# An antibody Fv against elongation factor 1-beta

The target, elongation factor 1-beta from Euryarchaeota: MGEVVATVKLMPESPDVDLEQMKIDAQNVVSEDAELHKIDEEPIAFGLVALNVMFIIDDGEGGTEIVEEKLAKLPNVNSVEVLDVRRLM

The starting Fv: VH: QVQLVQSGAEVKKPGSSVKVSCKASGYTSGYYAYEWVRQAPGQGLEWMGIIDTYKGTTDYNQRFKGRVTITADESTSTAYMELSSLRSEDTAVYYCARRDYLEPYGEVLWGQGTLVTVSS VL: DIVMTQTPLSLSVTPGQPASISCRSSQSLLDDYGYQLLHWYLQKPGQSPQLLIYEGSNRASGVPDRFSGSGSGTDFTLKISRVEAEDVGVYYCMQGVDDRSTFGQGTKLEIK

Predicted structure:
Amino acid sequence: MGEVVATVKLMPESPDVDLEQMKIDAQNVVSEDAELHKIDEEPIAFGLVALNVMFIIDDGEGGTEIVEEKLAKLPNVNSVEVLDVRRLM
Amino acid sequence: QVQLVQSGAEVKKPGSSVKVSCKASGYTSGYYAYEWVRQAPGQGLEWMGIIDTYKGTTDYNQRFKGRVTITADESTSTAYMELSSLRSEDTAVYYCARRDYLEPYGEVLWGQGTLVTVSS
Amino acid sequence: DIVMTQTPLSLSVTPGQPASISCRSSQSLLDDYGYQLLHWYLQKPGQSPQLLIYEGSNRASGVPDRFSGSGSGTDFTLKISRVEAEDVGVYYCMQGVDDRSTFGQGTKLEIK
Repeated sequence: MGEVVATVKLMPESPDVDLEQMKIDAQNVVSEDAELHKIDEEPIAFGLVALNVMFIIDDGEGGTEIVEEKLAKLPNVNSVEVLDVRRLM
Repeated sequence: QVQLVQSGAEVKKPGSSVKVSCKASGYTSGYYAYEWVRQAPGQGLEWMGIIDTYKGTTDYNQRFKGRVTITADESTSTAYMELSSLRSEDTAVYYCARRDYLEPYGEVLWGQGTLVTVSS
Repeated sequence: DIVMTQTPLSLSVTPGQPASISCRSSQSLLDDYGYQLLHWYLQKPGQSPQLLIYEGSNRASGVPDRFSGSGSGTDFTLKISRVEAEDVGVYYCMQGVDDRSTFGQGTKLEIK
């Protein structure tokens, strides 16, 4: 048990989603249980842009899953996919 | 492009201390790990210790027990290694290496090395 | 501390021929997220070390594809499919478990 760095992909519901507001919402949700490292934009197609959210959290009970579940409940977020989890060295 | 530039060669007497600097030239931002590695003449690489700039955590090779201190100054992008109570067997080239601390291991910068000679 | 053992310690190779270097660790280098915390470095004569392979099998940027890494747990191999003159130097494996690195003894590669 210890700190991990997780990267999750947030897919917006449509290309019309306000990405800057979505970043703010994601930052607020992540900060409840973890430390935000960065949020990167990943262009997908036809104006659709995903957000890759990287955060540090202790991987104890409910670790990255609590953040994933809260991010999935945000308005305008269609899906959350875990891209990577790495133990912080 | 970022480079690590180390302080120049030093000649020291037994019992003294040496402090080697390692400065990242160019723009850098983020959290890093700085590691120090030495190489005695004709010998292999020996890990000395690490500092991260995320929480300032240090760890050291116990072979040096209490003689090595590693610090970092984020305002100048410079890491330091101080080795005290020098002995002739501490004669070596001292390297610093830097990697991104929160990203996957895949890119490591190395300084040019600093020769420290310990002789009476 | 985790002990890293390299074999052979010295290797003399005809240009164009393959080379293989083994690295064994005193305990598993597999972390709980599936990453092998084993890296390979080359130190060319008069130079600082340079990363070749990280996390068992990934080539660092700019490293030719004639270099490959394999293995898992405690047993790792670096292969050079066709040795070139520029490959001369000392090869080190290094483990990074718990931010406490240790190096193998090094393998000196020379051209016959």

The site was mostly strand, comprising target Glu3 to Val5, Glu35, His37, Lys38, Met54, Ile56 and Asp84 to Arg87, with Asp59, Leu88 and Met89 in loops. Every structure and binding outcome described here came from computational prediction, not measurement.

Binder residues are marked VH or VL; unmarked residues belong to the target. Numbering is sequential along each chain. Each design was built on the best so far, the incumbent, and compared with it.

## Design 1: VH Y54M, VL Y35E and L37I

These mutations, placed in the starting Fv, seemed unfavorable to predicted binding. VH Tyr54 in CDR-H2 had hydrogen-bonded to Glu35 and rested against Ile56; methionine met Leu88 instead, and the pose shifted. VL Glu35 in CDR-L1 replaced a hydrogen bond to Asp84 with a probably repulsive pairing of acids. VL position 37 made no steady contact either way.

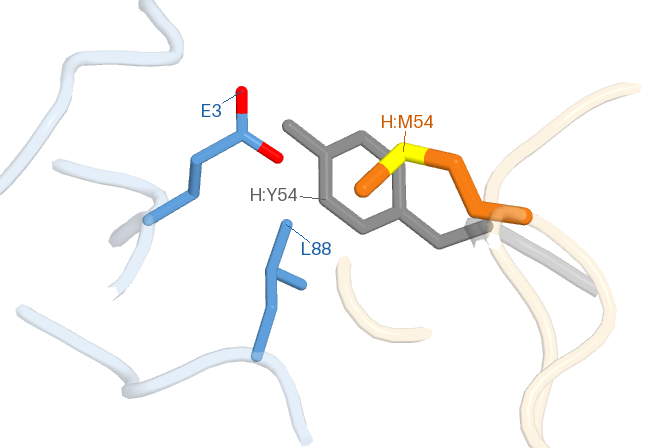
VH Y54M near target Glu3 and Leu88, with the old binder laid onto the new pose, the old side chain gray, the new orange and the target blue. The close-ups each come from a single predicted structure, whose polar contacts are dashed; the text goes by what most predictions agree on, which may be fewer bonds.

## Design 2: VH Y101W, VL D99N

Against this target, the pair had essentially no predicted effect. VH Trp101 in CDR-H3 covered Leu88 and Met89 as tyrosine had, and VL Asn99 in CDR-L3 kept aspartate's contact with Met89. The starting Fv remained the incumbent.

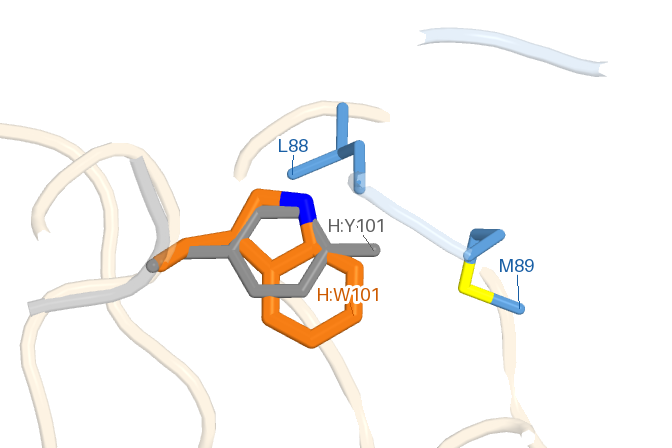
VH Y101W beside target Leu88 and Met89.

## Design 3: VH Y54Q and K55Y, VL Y33R

As modelled, these mutations probably left the Fv binding far less tightly. No reliable pose emerged. The replaced side chains had supplied a hydrogen bond to Glu35, a salt bridge to Glu3 and, from VL Tyr33 in CDR-L1, packing against Val4, Val85 and Arg87.

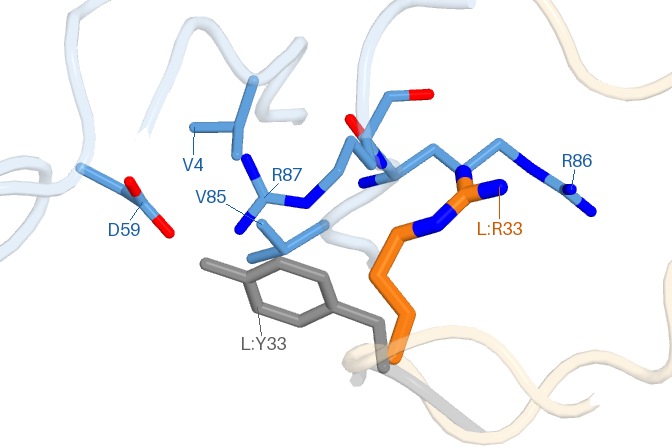
VL Y33R laid onto the earlier pose, near target Val4, Asp59 and Arg87.

## Design 4: VH R99K, VL D32N and Y33F

The prediction for this trio was worse binding. VL Asn32 lost aspartate's salt bridge to Arg87, although it also removed an acid from beside target Asp59. VL Phe33 preserved ring packing but lacked the hydroxyl that had bonded to Asp59. These polar losses may have outweighed the new contact of VH Lys99 with Met89.

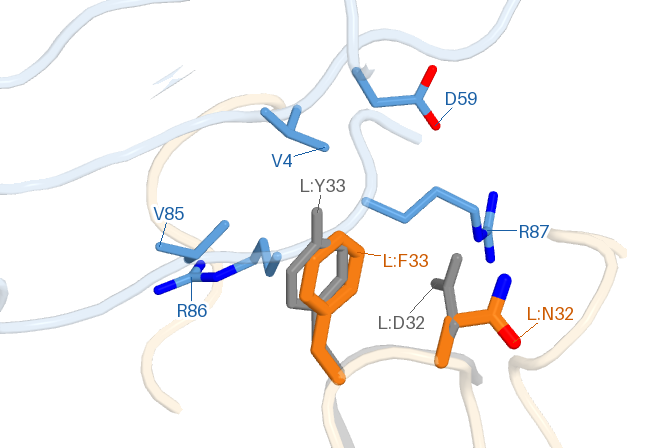
VL Y33F and D32N near target Val4, Asp59 and Arg87.

## Design 5: VH E103Q, VL Y33I

These mutations were expected to weaken binding greatly. They removed the CDR-H3 charge that had paired with Lys38 and the ring that had lain against Val4 and Val85. The resulting pose was too uncertain for new contacts to be assigned.

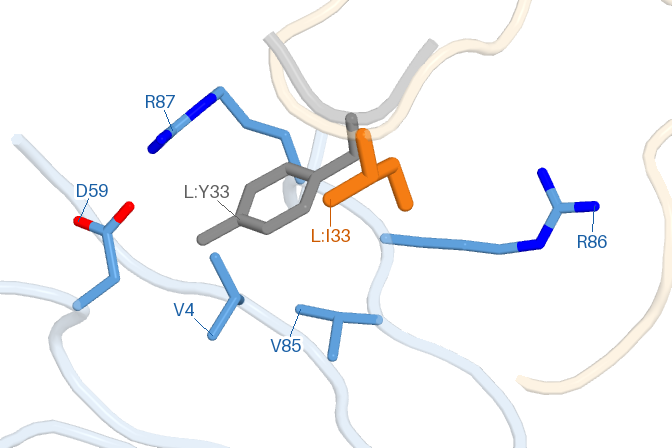
VL Y33I laid onto the earlier pose, near target Val4, Val85 and Arg87.

## Design 6: VH E103F, VL E55W

In the incumbent, these mutations appeared unfavorable to computed binding. Salt bridges to Lys38 and Arg86 gave way to packing, by VH Phe103 against His37 and Met54 and by VL Trp55 in CDR-L2 against Arg86. Aromatic bulk was apparently a poor substitute for complementary charge.

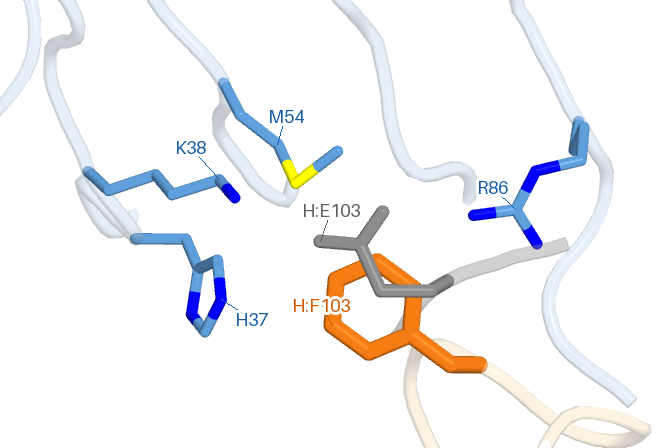
VH E103F among target His37, Lys38, Met54 and Arg86.

## Design 7: VH T57N, VL G96S

Against the target, this pair was predicted to be favorable, and the design became the incumbent. VH Asn57 in CDR-H2 reached Met89, where threonine had made no steady contact, and VH Ile50 joined it. VL position 96 still had no steady partner, so any contribution from serine was presumably indirect.

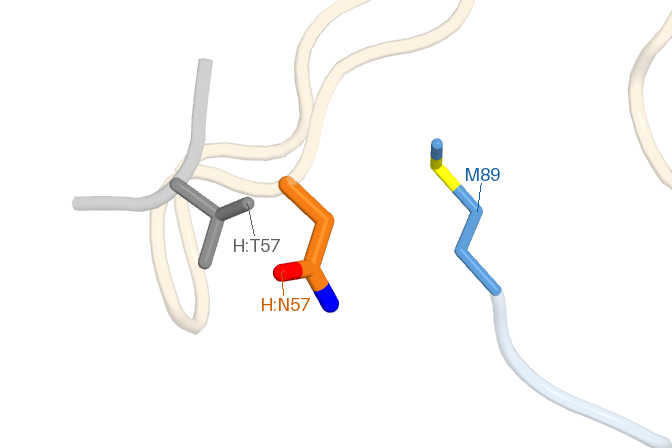
VH T57N beside target Met89.

## Design 8: VH Y101R and P104G, VL Y33N

Probably, by the prediction, these mutations left binding much looser. VH Arg101 bonded to the Arg87 backbone but gave up tyrosine's packing and backbone hydrogen bond at Met89. VH Gly104 only grazed Arg86, where proline had rested, and VL Asn33 retained only Val85. Lost nonpolar contact was a plausible cause.

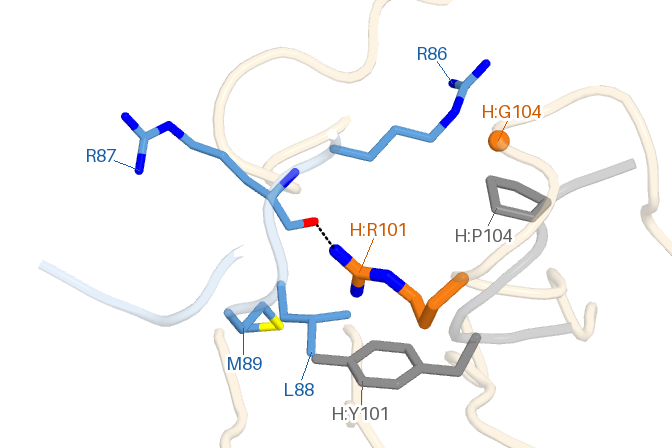
VH Y101R and P104G along target Arg86 to Met89.

## Design 9: VH N57E and Y101L, VL Y33N

The computed verdict on these mutations was far worse binding. VH Glu57 scarcely reached Met89, while VH Leu101 kept its packing but could not hydrogen-bond to the Met89 backbone. Small, polar VL Asn33 again lost tyrosine's contacts with Val4 and Arg87.

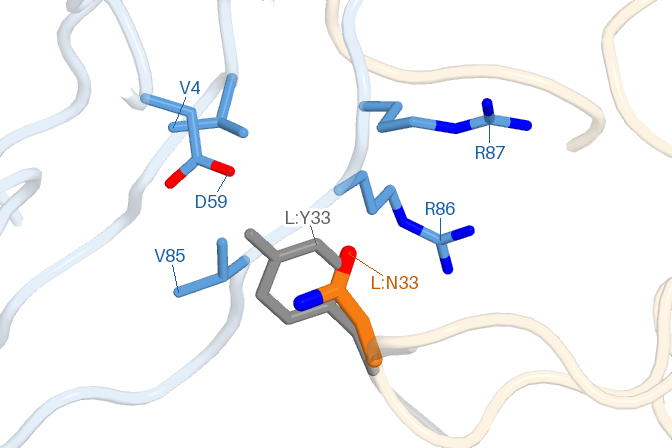
VL Y33N near target Val4, Val85 and Arg87.

## Design 10: VH D59I and L102N, VL D99I

This combination was expected to weaken binding sharply. VH Leu102 in CDR-H3 had spanned His37, Ile56 and Leu88; asparagine added a hydrogen bond to His37 but lost Leu88, perhaps being too polar for this patch. VH Ile59 only brushed the target and VL Ile99 stayed against Met89, which lost its contact with VH Asn57 and its hydrogen bond from VH Tyr101.

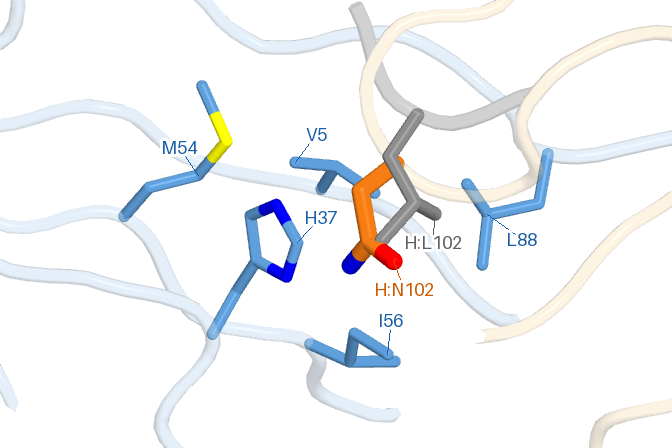
VH L102N among target His37, Ile56 and Leu88.

## Design 11: VH P104Q, VL Y35H and D99N

Placed in the incumbent, these mutations seemed favorable to modelled binding, and all were carried forward. VL His35 kept tyrosine's contacts with Asp84 and Arg86 and added a hydrogen bond to the Val85 backbone. That bond was a likely contributor, though never tested alone, since VH Gln104 lost steady contact with Arg86 and VL Asn99 merely stayed on Met89.

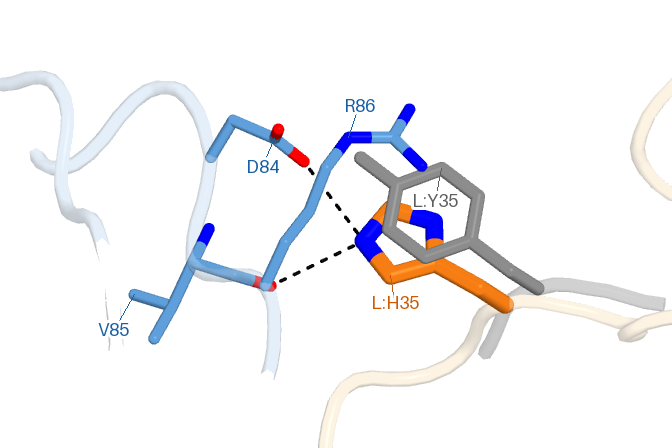
VL Y35H beside target Asp84, Val85 and Arg86.

## Design 12: VH T58Y and Y101I, VL Y33W

Toward the target, this set made no appreciable predicted difference and was not kept. VL Trp33 lost the bond to Asp59 but spread over Arg86 and Arg87 as well as both valines. VH Ile101 released Met89, which VH position 58 still only grazed. Glu3 exchanged its salt bridge with VH Lys55 for a hydrogen bond with VH Asn57. Gains and losses may have cancelled.

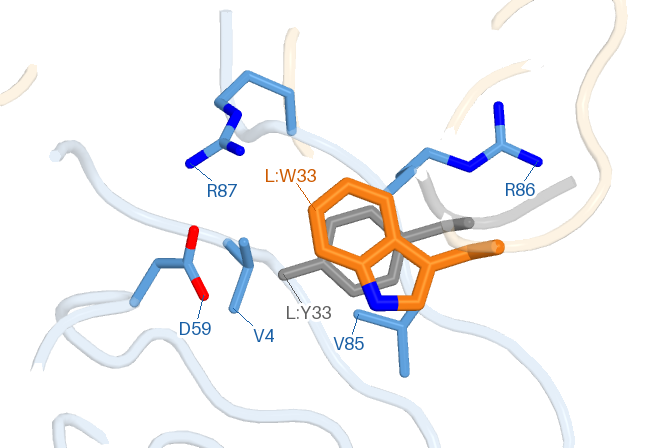
VL Y33W near target Val4, Asp59 and Val85 to Arg87.

## Design 13: VH Y54R, VL H35Y and N99D

These mutations probably left the modelled Fv binding less tightly. VH Arg54 formed salt bridges with Glu3 and Glu35 and kept Ile56, contacts that did not explain the decline. The return to VL Tyr35 cost the Val85 backbone bond, a possible cause, while VL Asp99 still touched Met89.

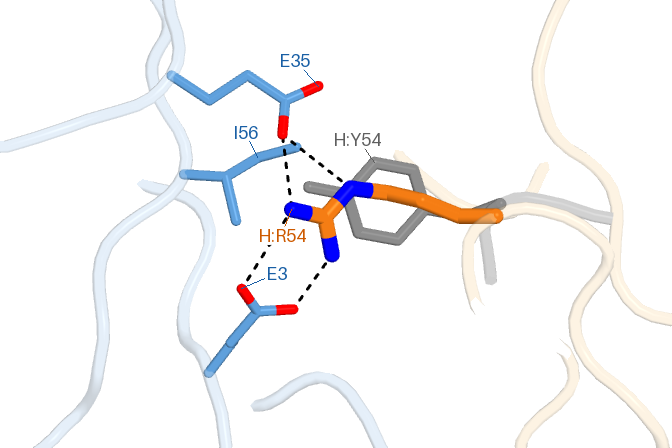
VH Y54R among target Glu3, Glu35 and Ile56.

## Design 14: VH L102V, VL Y33R

The prediction for this pair was much worse binding. The shorter VH Val102 touched Val5 and His37 but no longer reached Ile56 or Leu88. VL Arg33 paired with Asp59, yet lost Val4 and brought positive charge close to Arg87, which may have offset the salt bridge.

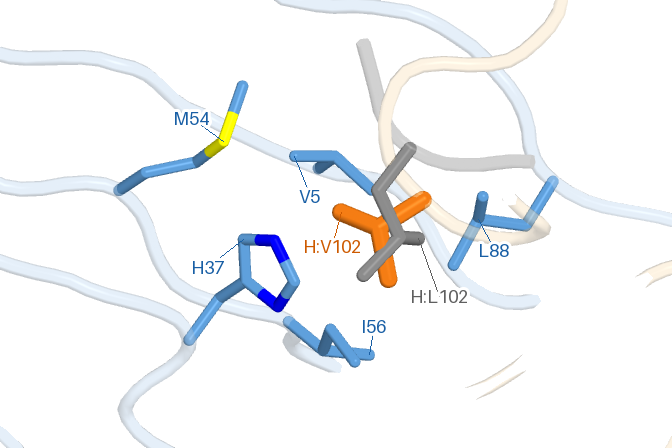
VH L102V among target Val5, His37, Ile56 and Leu88.

## Design 15: VH I50V, VL Y33V

The two valines were expected to weaken binding. VL Val33 met Val85 and Arg86 but lost Val4 and the bond to Asp59, consistent with its short reach and missing hydroxyl. VH Val50 in CDR-H2 stayed against Met89, although VH Asn57 lost that contact.

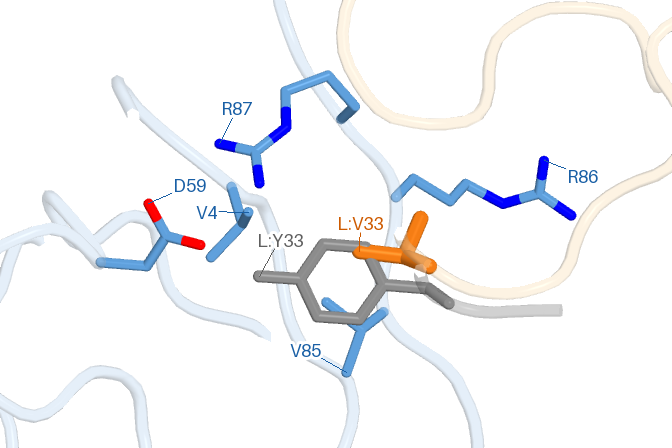
VL Y33V near target Val4, Asp59, Val85 and Arg86.

## Design 16: VH D52A, VL H35Y and N99D

Introduced into the incumbent, these mutations seemed unfavorable to predicted binding. VH Ala52 in CDR-H2 and VL Asp99 both kept contact with Met89, but its backbone bond from VH Tyr101 disappeared. VL Tyr35 again lacked the Val85 bond, strengthening the inference that histidine suited this position better.

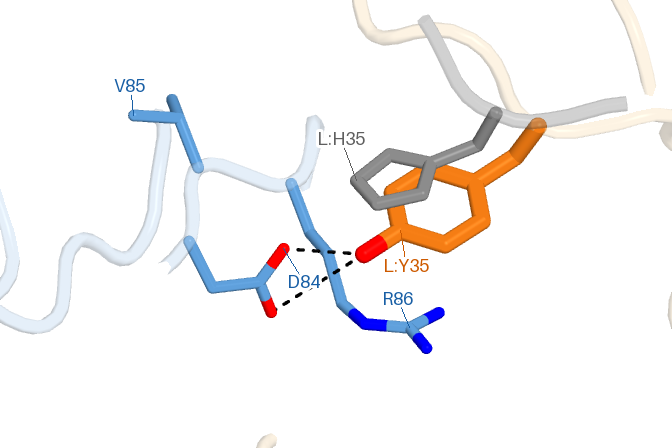
VL H35Y beside target Asp84, Val85 and Arg86.

## Design 17: VH D59M and Y105E, VL N99W

Against the target, these mutations were computed to be favorable and were retained. Where asparagine had touched only Met89, VL Trp99 also covered Leu88 and hydrogen-bonded to the Arg87 backbone; an indole offers both a broad face and a donor. VH Met59 in CDR-H2 settled against Met89, which aspartate had only grazed. Fuller enclosure of the target's terminus plausibly outweighed two losses, the contact of VH Tyr105 with Arg86 and the bond from VL His35 to Val85.

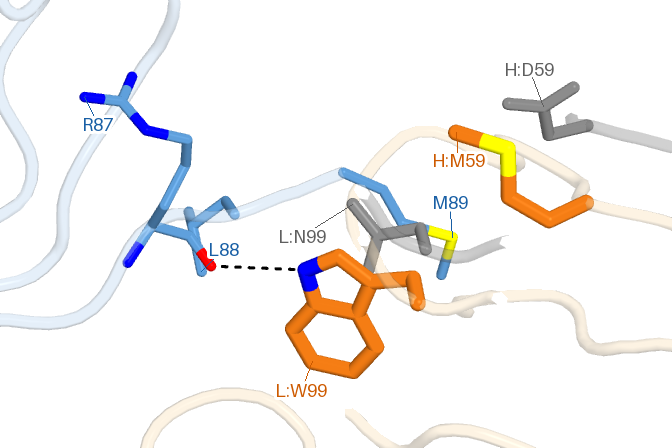
VL N99W and VH D59M around target Arg87, Leu88 and Met89.

## What the target wanted

Design 17 ranked highest, with predicted binding far better than that of the starting Fv. It carried VH T57N, D59M, P104Q and Y105E with VL Y35H, G96S and D99W.

Its sequence: VH: QVQLVQSGAEVKKPGSSVKVSCKASGYTSGYYAYEWVRQAPGQGLEWMGIIDTYKGNTMYNQRFKGRVTITADESTSTAYMELSSLRSEDTAVYYCARRDYLEQEGEVLWGQGTLVTVSS VL: DIVMTQTPLSLSVTPGQPASISCRSSQSLLDDYGHQLLHWYLQKPGQSPQLLIYEGSNRASGVPDRFSGSGSGTDFTLKISRVEAEDVGVYYCMQSVDWRSTFGQGTKLEIK

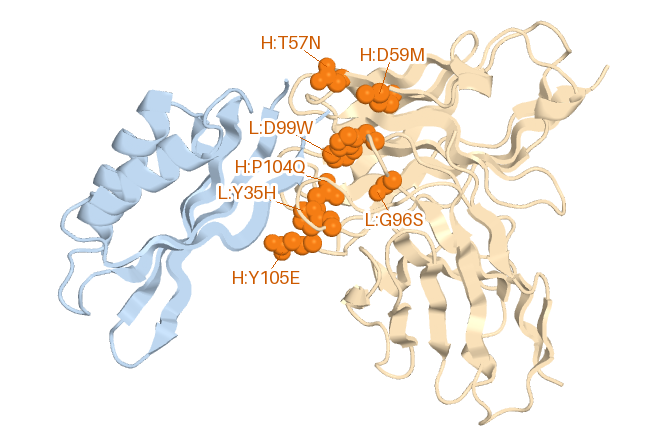
The final complex, with the target pale blue, the binder pale orange and side chains that differ from the start as orange spheres.

Because mutations always came in groups, preferences at single positions remained inferences. The predictions favored surrounding target Leu88 and Met89 with nonpolar surface, supplied by VH Ile50, Met59 and Tyr101 and by VL Trp99. They also favored hydrogen bonds to the backbone of this terminal stretch, from VH Asn57, VH Tyr101 and VL Trp99.

Across the strands, they favored a large aromatic with a hydrogen-bond donor at VL 33, histidine at VL 35 facing Asp84, tyrosine at VH 54 facing Glu35, and leucine at VH 102 spanning His37, Ile56 and Leu88. Acids at VH 103 and VL 55 matched target Lys38 and Arg86.

Predicted binding fell in designs that put aliphatic, small polar or positive side chains at VL 33, made VH 102 shorter or polar, set an acid beside Asp84, or traded those two salt bridges for aromatic bulk.